# Reshaping a nanobody against a uracil-DNA glycosylase

The target is type-4 uracil-DNA glycosylase from Thermus thermophilus.

Target sequence: MTLELLQAQAQNCTACRLMEGRTRVVFGEGNPDAKLMIVGEGPGEEEDKTGRPFVGKAGQLLNRILEAAGIPREEVYITNIVKCRPPQNRAPLPDEAKICTDKWLLKQIELIAPQIIVPLGAVAAEFFLGEKVSITKVRGKWYEWHGIKVFPMFHPAYLLRNPSRAPGSPKHLTWLDIQEVKRALDALPPKERRPVKAVSQEPLF

Starting nanobody, numbered sequentially along the chain: QLQLVESGGGLVQAGGSMRLSCAASRNVVSFDMGWHRQAPGKQRELVAKIFGSSTDYADSVKGRFTISRDNTKNTVYLQMNSLKVEDTAVYYCAATNSVFGLSYWGQGTQVTVSS

In silico complex, binder last:
């Protein structure tokens, strides 16, 4: 199974109710061997129209954040918790998120084998941290998820609503956070093929 | 790390022309790029800036200087025509990330206009 084959399978997904309102499945894009994977909440209007993640206003801001820190978007893999746009851009429901992550996200992580995952916003952070979180309290700290380093950050949409650059502002904290991601990314050893661990009594989930 | 390296400066007679180049170490499409200058005993001043297709110039150089960029080469240019002795300065390339308000500067290149 390759990432390209998985993406082709996802284009016809009918596993949850979000298929009813979507225009296009937004599987993800970027380097299939990326060291860094960025995971947002779900597609918005522009993403739904194009089938590409993070291309609307929040996505354009993400591009500028990555560029400021010298992280080429094409070297990263970018996706979301859910691959289909929820009606009226509501947050995904827990069952929608579980179905979509079980079917697609966990397989993407297995195939890409990133060394760092950056969840953007509370929905994505809650998935990796395994509990309800306040993004303001968990951002900017290192966690571990199944042997992968996890570093939650603010979702770019939050920065659009909070434009101040003053000390302690969401933008200022995001600059500190993305620099820390860049530092850690540069410090990584050469990426090795992840050995298949002796299977635990449970799969990755 | 964004590094900027200026080139093209030197000695030129008044009325002459000169083209400065600023090579960036990586893609700068999303940066506000600009040229500043600092004459002896003066404060550094903005000369020209470019973001996308939008340009802006100091009043003292309008009609004489043109800023441009080539994103395929990660390079910004300053074409300076009808040079005056008052244009004598060290010229600095600058890149500003508008999201965070951070600036990156080159080391500067000397432009000397003789009468």
């Amino acid at each position: 199974m390759t990432l390209e084959l998985l993406q082709a399978q996802a284009q016809n997904c009918t596993a949850c109710r979000l298929m009813e309102g979507r225009t296009r499945v937004v599987f993800g894009e970027g380097n299939p061997d990326a060291k860094l994977m960025i995971v947002g909440e779900g597609p918005g209007e522009e993403e739904d129209k194009t089938g590409r993640p993070f291309v609307g206003k929040a996505g354009q801001l993400l591009n500028r954040i990555l560029e400021a820190a010298g992280i080429p978007r094409e070297e990263v893999y970018i996706t979301n918790i859910v691959k289909c746009r929820p009606p009226q851009n509501r947050a995904p429901l827990p069952d929608e998120a579980k179905i979509c992550t079980d079917k697609w996200l966990l397989k993407q992580i297995e195939l890409i084998a990133p060394q760092i995952i950056v969840p953007l916003g509370a929905v994505a952070a809650e998935f990796f941290l395994g509990e309800k979180v306040s993004i303001t309290k968990v951002r900017g700290k290192w966690y571990e998820w199944h042997g992968i380093k996890v570093f939650p950050m603010f979702h770019p949409a939050y920065l659009l609503r909070n434009p101040s650059r003053a000390p302690g502002s969401p933008k200022h904290l995001t600059w500190l956070d993305i620099q820390e991601v860049k530092r850690a990314l540069d410090a990584l050893p050469p990426k090795e093929r992840r050995p298949v661990k002796a299977v635990s009594q449970e799969p990755l989930f | 790390q964004l590094q900027l390296v200026e080139s093209g400066g030197g000695l030129v007679q008044a009325g002459g022309s000169m083209r400065l180049s600023c090579a960036a170490s990586r893609n700068v499409v999303s940066f506000d790029m600009g040229w500043h200058r600092q004459a002896p005993g003066k404060q550094r001043e903005l000369v020209a800036k470019i973001f996308g297709s939008s340009t802006d110039y100091a009043d003292s150089v309008k009609g004489r200087f043109t800023i441009s960029r080539d994103n395929t080469k990660n390079t910004v240019y300053l074409q300076m025509n009808s040079l005056k002795v008052e244009d004598t300065a060290v010229y600095y390339c600058a890149a500003t990330n508008s999201v965070f308000g951070l600036s990156y500067w080159g080391q500067g290149t000397q432009v000397t206009v003789s009468s």

The structures and binding effects described here are all computed estimates, and none has been measured.

## The CDR1 and CDR3 loops

Problem. Does the nanobody mutant N97D/F100Y retain less affinity than the starting design?

Solution. Yes, it is predicted to retain less. These CDR3 substitutions add a negative charge and a ring hydroxyl. Neither design can be placed reliably on the target, so contacts cannot explain the loss. The starting design remains the current lead.

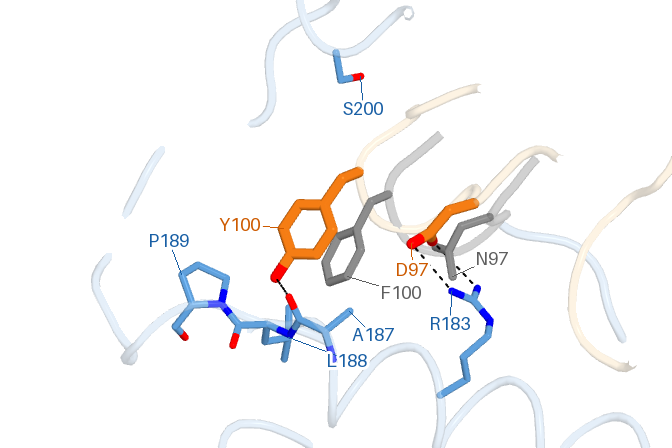
N97D and F100Y near target Arg183, Ala187 and Leu188, with the old binder overlaid on the new pose (old side chains gray, new orange, target blue). Dashes in these pictures mark polar contacts in a single prediction; the text counts only contacts that most of the models share.

Problem. Does F31H/F100Q compromise binding relative to the current lead?

Solution. Yes, modelled binding is weaker. CDR1 and CDR3 each trade a phenyl ring for a polar group. Losing hydrophobic surface may be the cost, but the pose is still too uncertain to tell.

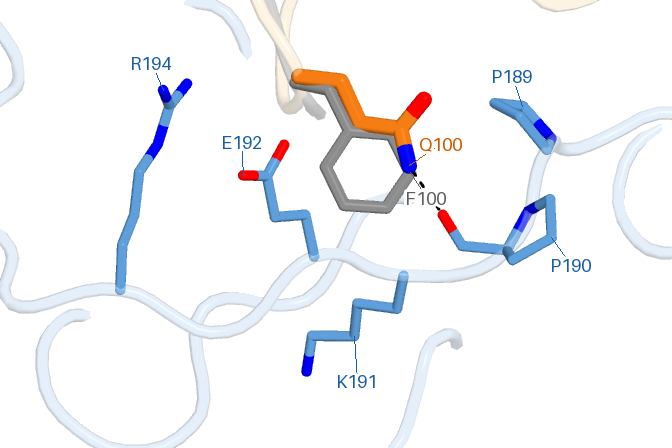
F100Q near target Pro189, Pro190 and Lys191, with the old binder overlaid on the new pose.

Problem. Is S30G/L102V predicted to improve on the current lead?

Solution. Yes, by a large margin, and a credible pose emerges. Binder Gly30 in CDR1 grazes target Glu67 and Ala68, while Val102 in CDR3 rests against target Trp175. Glycine may let its loop fit closer to the helix, and the shorter valine may sit better beside the indole ring, but this mutant alone cannot divide the credit. Both substitutions are carried forward.

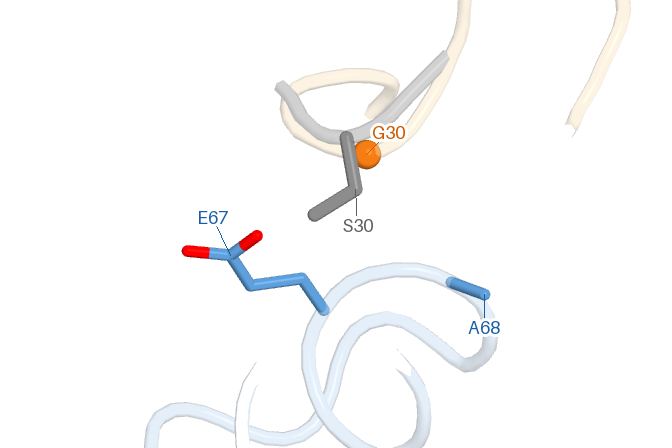
S30G beside target Glu67 and Ala68, with the old binder overlaid on the new pose.

Problem. Does N27Q retain less affinity than the current lead?

Solution. Yes, predicted affinity falls. Asn27 in CDR1 has no consistent partner, and the longer glutamine only brushes target Pro72. Binder Arg26 shifts its packing from target Ala69 to Gly70, and binder Asn97 settles against target Ala68. These rearrangements do not clearly explain the loss. Asn27 stays.

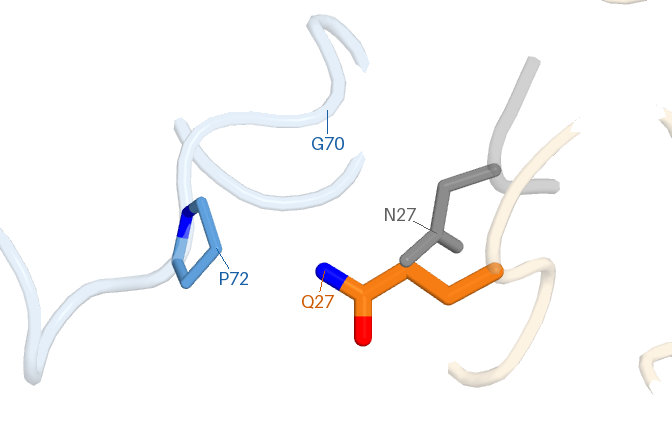
N27Q beside target Gly70 and Pro72.

Problem. Does R26W/F100L compromise binding relative to the current lead?

Solution. Yes, severely in the prediction, and the pose becomes unreliable. In the lead, binder Arg26 hydrogen-bonds to the backbone of target Glu67 and Ala68 and leans on Ala69. Binder Phe100 nestles among the target's helical residues Ile65, Ala68, Lys171, Thr174 and Trp175. Tryptophan lacks arginine's flexible array of hydrogen-bond donors, and leucine lacks phenylalanine's broad face, so either substitution could be responsible. Neither is kept.

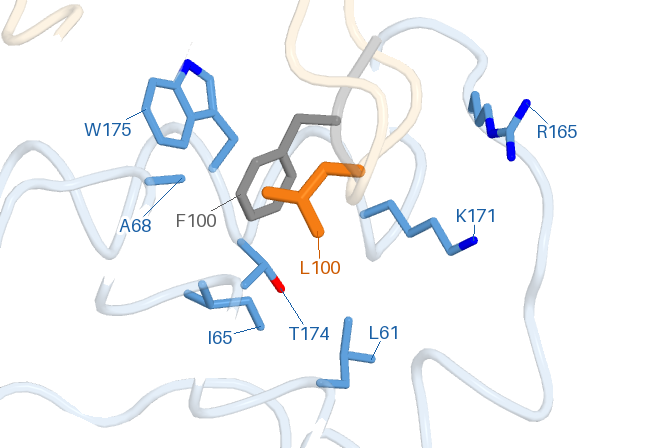
F100L among target Ile65, Ala68, Lys171, Thr174 and Trp175.

Problem. Is F100R expected to improve on the current lead?

Solution. No, it is a large predicted step backward, leaving no dependable pose. This mutant isolates binder position 100. The phenyl ring lies against largely nonpolar surface, including target Ile65, Ala68 and Trp175. Arginine would probably bury a charge there, close to the like-charged target Lys171. Phe100 stays.

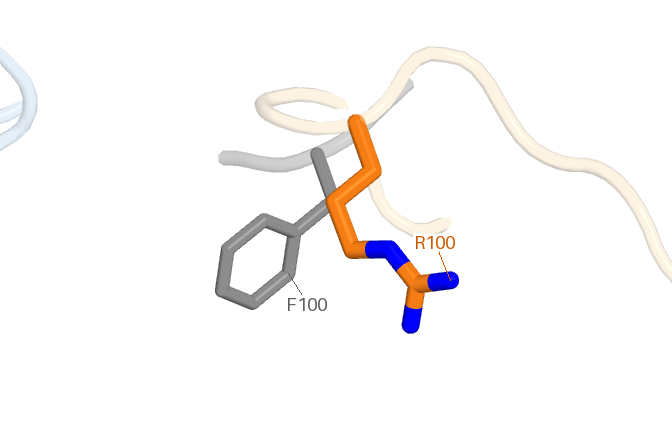
F100R, with the old binder overlaid on the new pose and no target residue near enough to draw.

Problem. Does R26V/F31K retain less affinity than the current lead?

Solution. Yes, it is computed to retain far less, and its placement becomes uncertain. Valine's side chain cannot hydrogen-bond to the target backbone at Glu67 and Ala68 as binder Arg26 does. Lysine puts a charge where binder Phe31 meets target Ala68. Either CDR1 substitution could explain the loss, and both are dropped.

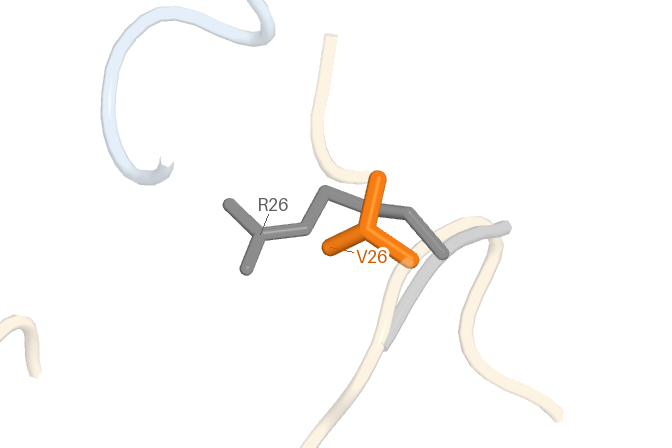
R26V, with the old binder overlaid on the new pose and no target residue near enough to draw.

## CDR3 and the target helices

Problem. Does V99L compromise binding relative to the current lead?

Solution. No, it is a predicted improvement. Binder Val99 contacts target Leu61 and Arg64. Leucine keeps both and also reaches Ile65 and Lys171. Its extra carbon probably fills more of the space between the helices, where even arginine and lysine offer nonpolar stems to pack against. V99L joins the lead.

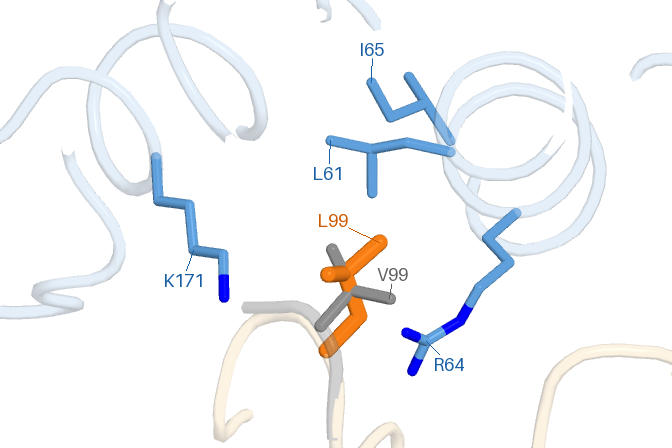
V99L among target Leu61, Arg64, Ile65 and Lys171.

Problem. Is L99V/V102L predicted to improve on the current lead?

Solution. No, it is a large step backward. Binder Val99 no longer reaches target Ile65 or Lys171. Binder Leu102 still meets target Trp175, but binder Tyr104 loses contact with that ring, and a new hydrogen bond from binder Gln1 to target Gln179 does not compensate. The drop exceeds the gain from V99L, suggesting that valine is preferable at 102. The lead is unchanged.

This mutant differs from the starting design only by S30G yet has a credible pose, which suggests that Gly30 helps establish it.

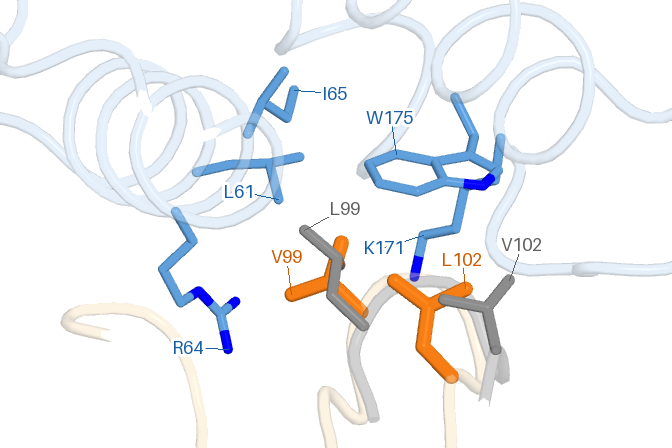
L99V and V102L with target Leu61, Arg64, Ile65, Lys171 and Trp175.

Problem. Does N97V retain less affinity than the current lead?

Solution. Yes, slightly less in the prediction. Binder Asn97 skims target Ala68, whereas valine lies against Trp175, as binder Phe31 now does too. Binder Gln1 gains a hydrogen bond to target Gln179, and binder Arg26 gains one to the backbone of target Ala69. However, binder Phe100 loses contact with target Ala68, and disturbing its fit may outweigh the additions. Asn97 stays.

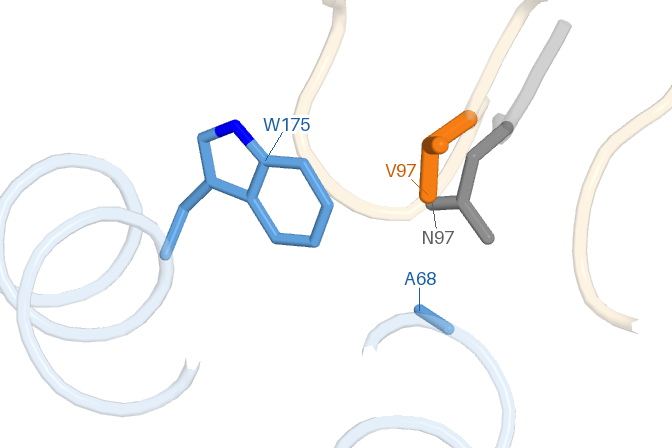
N97V beside target Ala68 and Trp175.

Problem. Does N27E/F100E compromise binding relative to the current lead?

Solution. Yes, modelled binding is far weaker, with no trustworthy pose. Binder Asn27 only grazes target Gly70, whereas Phe100 is enclosed by target Ile65, Trp175 and their neighbours. A carboxylate in that nonpolar site is the likelier cause, although the substitutions are not tested separately. Neither is kept.

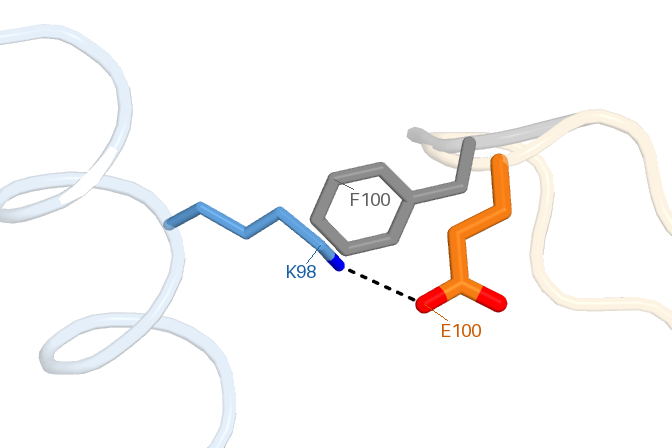
F100E near target Lys98, with the old binder overlaid on the new pose.

## CDR2 and its neighbouring loops

Problem. Is F51Y/S53T expected to improve on the current lead?

Solution. No, predicted binding is roughly equal. Neither CDR2 position has a lasting target contact before or after, so the added hydroxyl and methyl groups presumably have little to act on. The lead stays as it is.

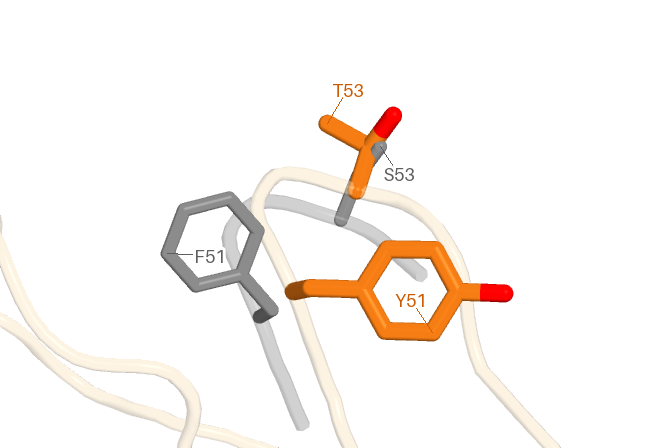
F51Y and S53T, with no target residue near enough to draw.

Problem. Does G30N retain less affinity than the current lead?

Solution. Yes, predicted affinity drops sharply, and the pose is no longer reliable. Binder Gly30 makes only glancing contact with target Glu67, so lost packing is a poor explanation. More likely, CDR1 needs glycine's small size or backbone freedom here, which also fits the poor showing of the original serine. Gly30 stays.

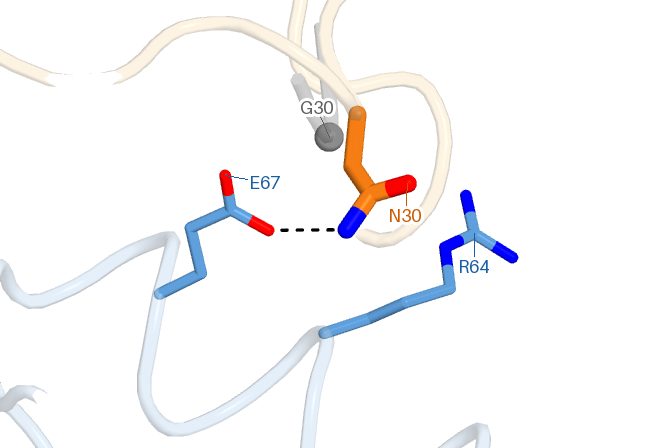
G30N near target Arg64 and Glu67, with the old binder overlaid on the new pose.

Problem. Does L99Q/G101D compromise binding relative to the current lead?

Solution. Yes, the computed loss is large, and no convincing pose remains. Glutamine brings a polar amide to where binder Leu99 meets target Leu61, Arg64, Ile65 and Lys171. Binder Gly101 lightly touches target Arg165, which might attract aspartate, but replacing glycine could also strain the loop. The two effects cannot be separated, and both substitutions are dropped.

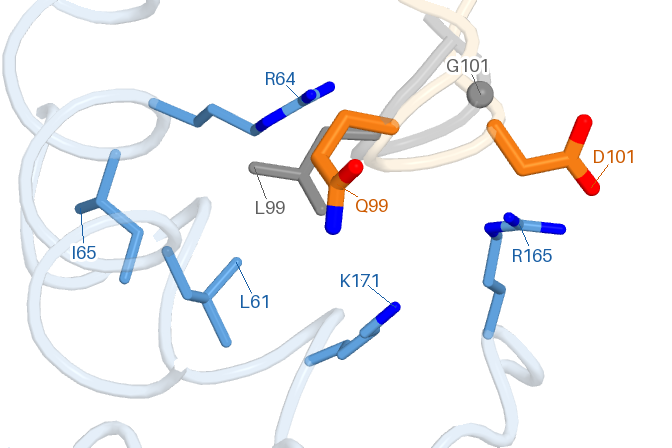
L99Q and G101D with target Leu61, Arg64, Ile65, Arg165 and Lys171.

Problem. Is G52K/S98E predicted to improve on the current lead?

Solution. Yes, it is an improvement. In CDR2, Gly52 has no regular partner, but lysine reaches target Glu67 to form a salt bridge. In CDR3, Glu98 preserves the backbone hydrogen bond that Ser98 makes to target Arg165 and adds a salt bridge with target Arg64. Binder Asn27 also settles against target Gly70. Complementary charges plausibly explain the gain, though neither substitution can be credited alone. Both are carried forward.

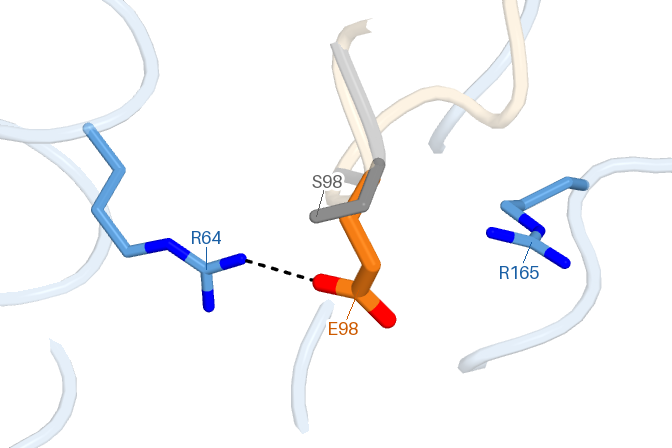
S98E beside target Arg64 and Arg165.

## The whole interface

The best design combines S30G, G52K, S98E, V99L and L102V. It is predicted to bind far better than the starting nanobody, with moderate confidence in the modelled interface.

Final sequence: QLQLVESGGGLVQAGGSMRLSCAASRNVVGFDMGWHRQAPGKQRELVAKIFKSSTDYADSVKGRFTISRDNTKNTVYLQMNSLKVEDTAVYYCAATNELFGVSYWGQGTQVTVSS

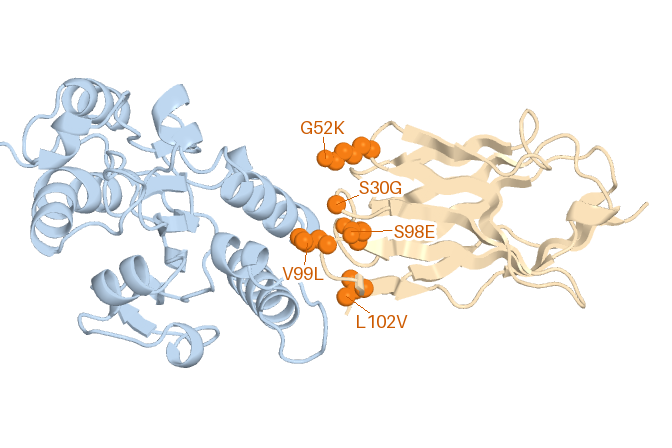
The final complex, with the target pale blue, the binder pale orange and side chains that differ from the start as orange spheres.

The predictions favor a hydrophobic CDR3 against the target's helices. Binder Phe100 supplies a nonpolar ring among target Ile65, Ala68, Lys171, Thr174 and Trp175. Leucine serves better than valine at 99, reaching target Leu61, Arg64 and Ile65, while compact valine appears preferable at 102, against target Trp175.

In CDR1, they favor glycine at 30 and asparagine over glutamine at 27. Binder Val29 and Phe31 rest on target Glu67 and Trp175 respectively. Binder Arg26 hydrogen-bonds to the backbone of target Ala68 and seems worth keeping, although it is never changed alone. Around this core, the predictions favor lysine at 52 together with glutamate at 98, opposite target Glu67 and Arg64.

They disfavor charge at 100 and replacing the glycine at 30. Less certainly, since the evidence comes from paired substitutions, they also argue against polar side chains at 31 and 99 and aspartate at 101.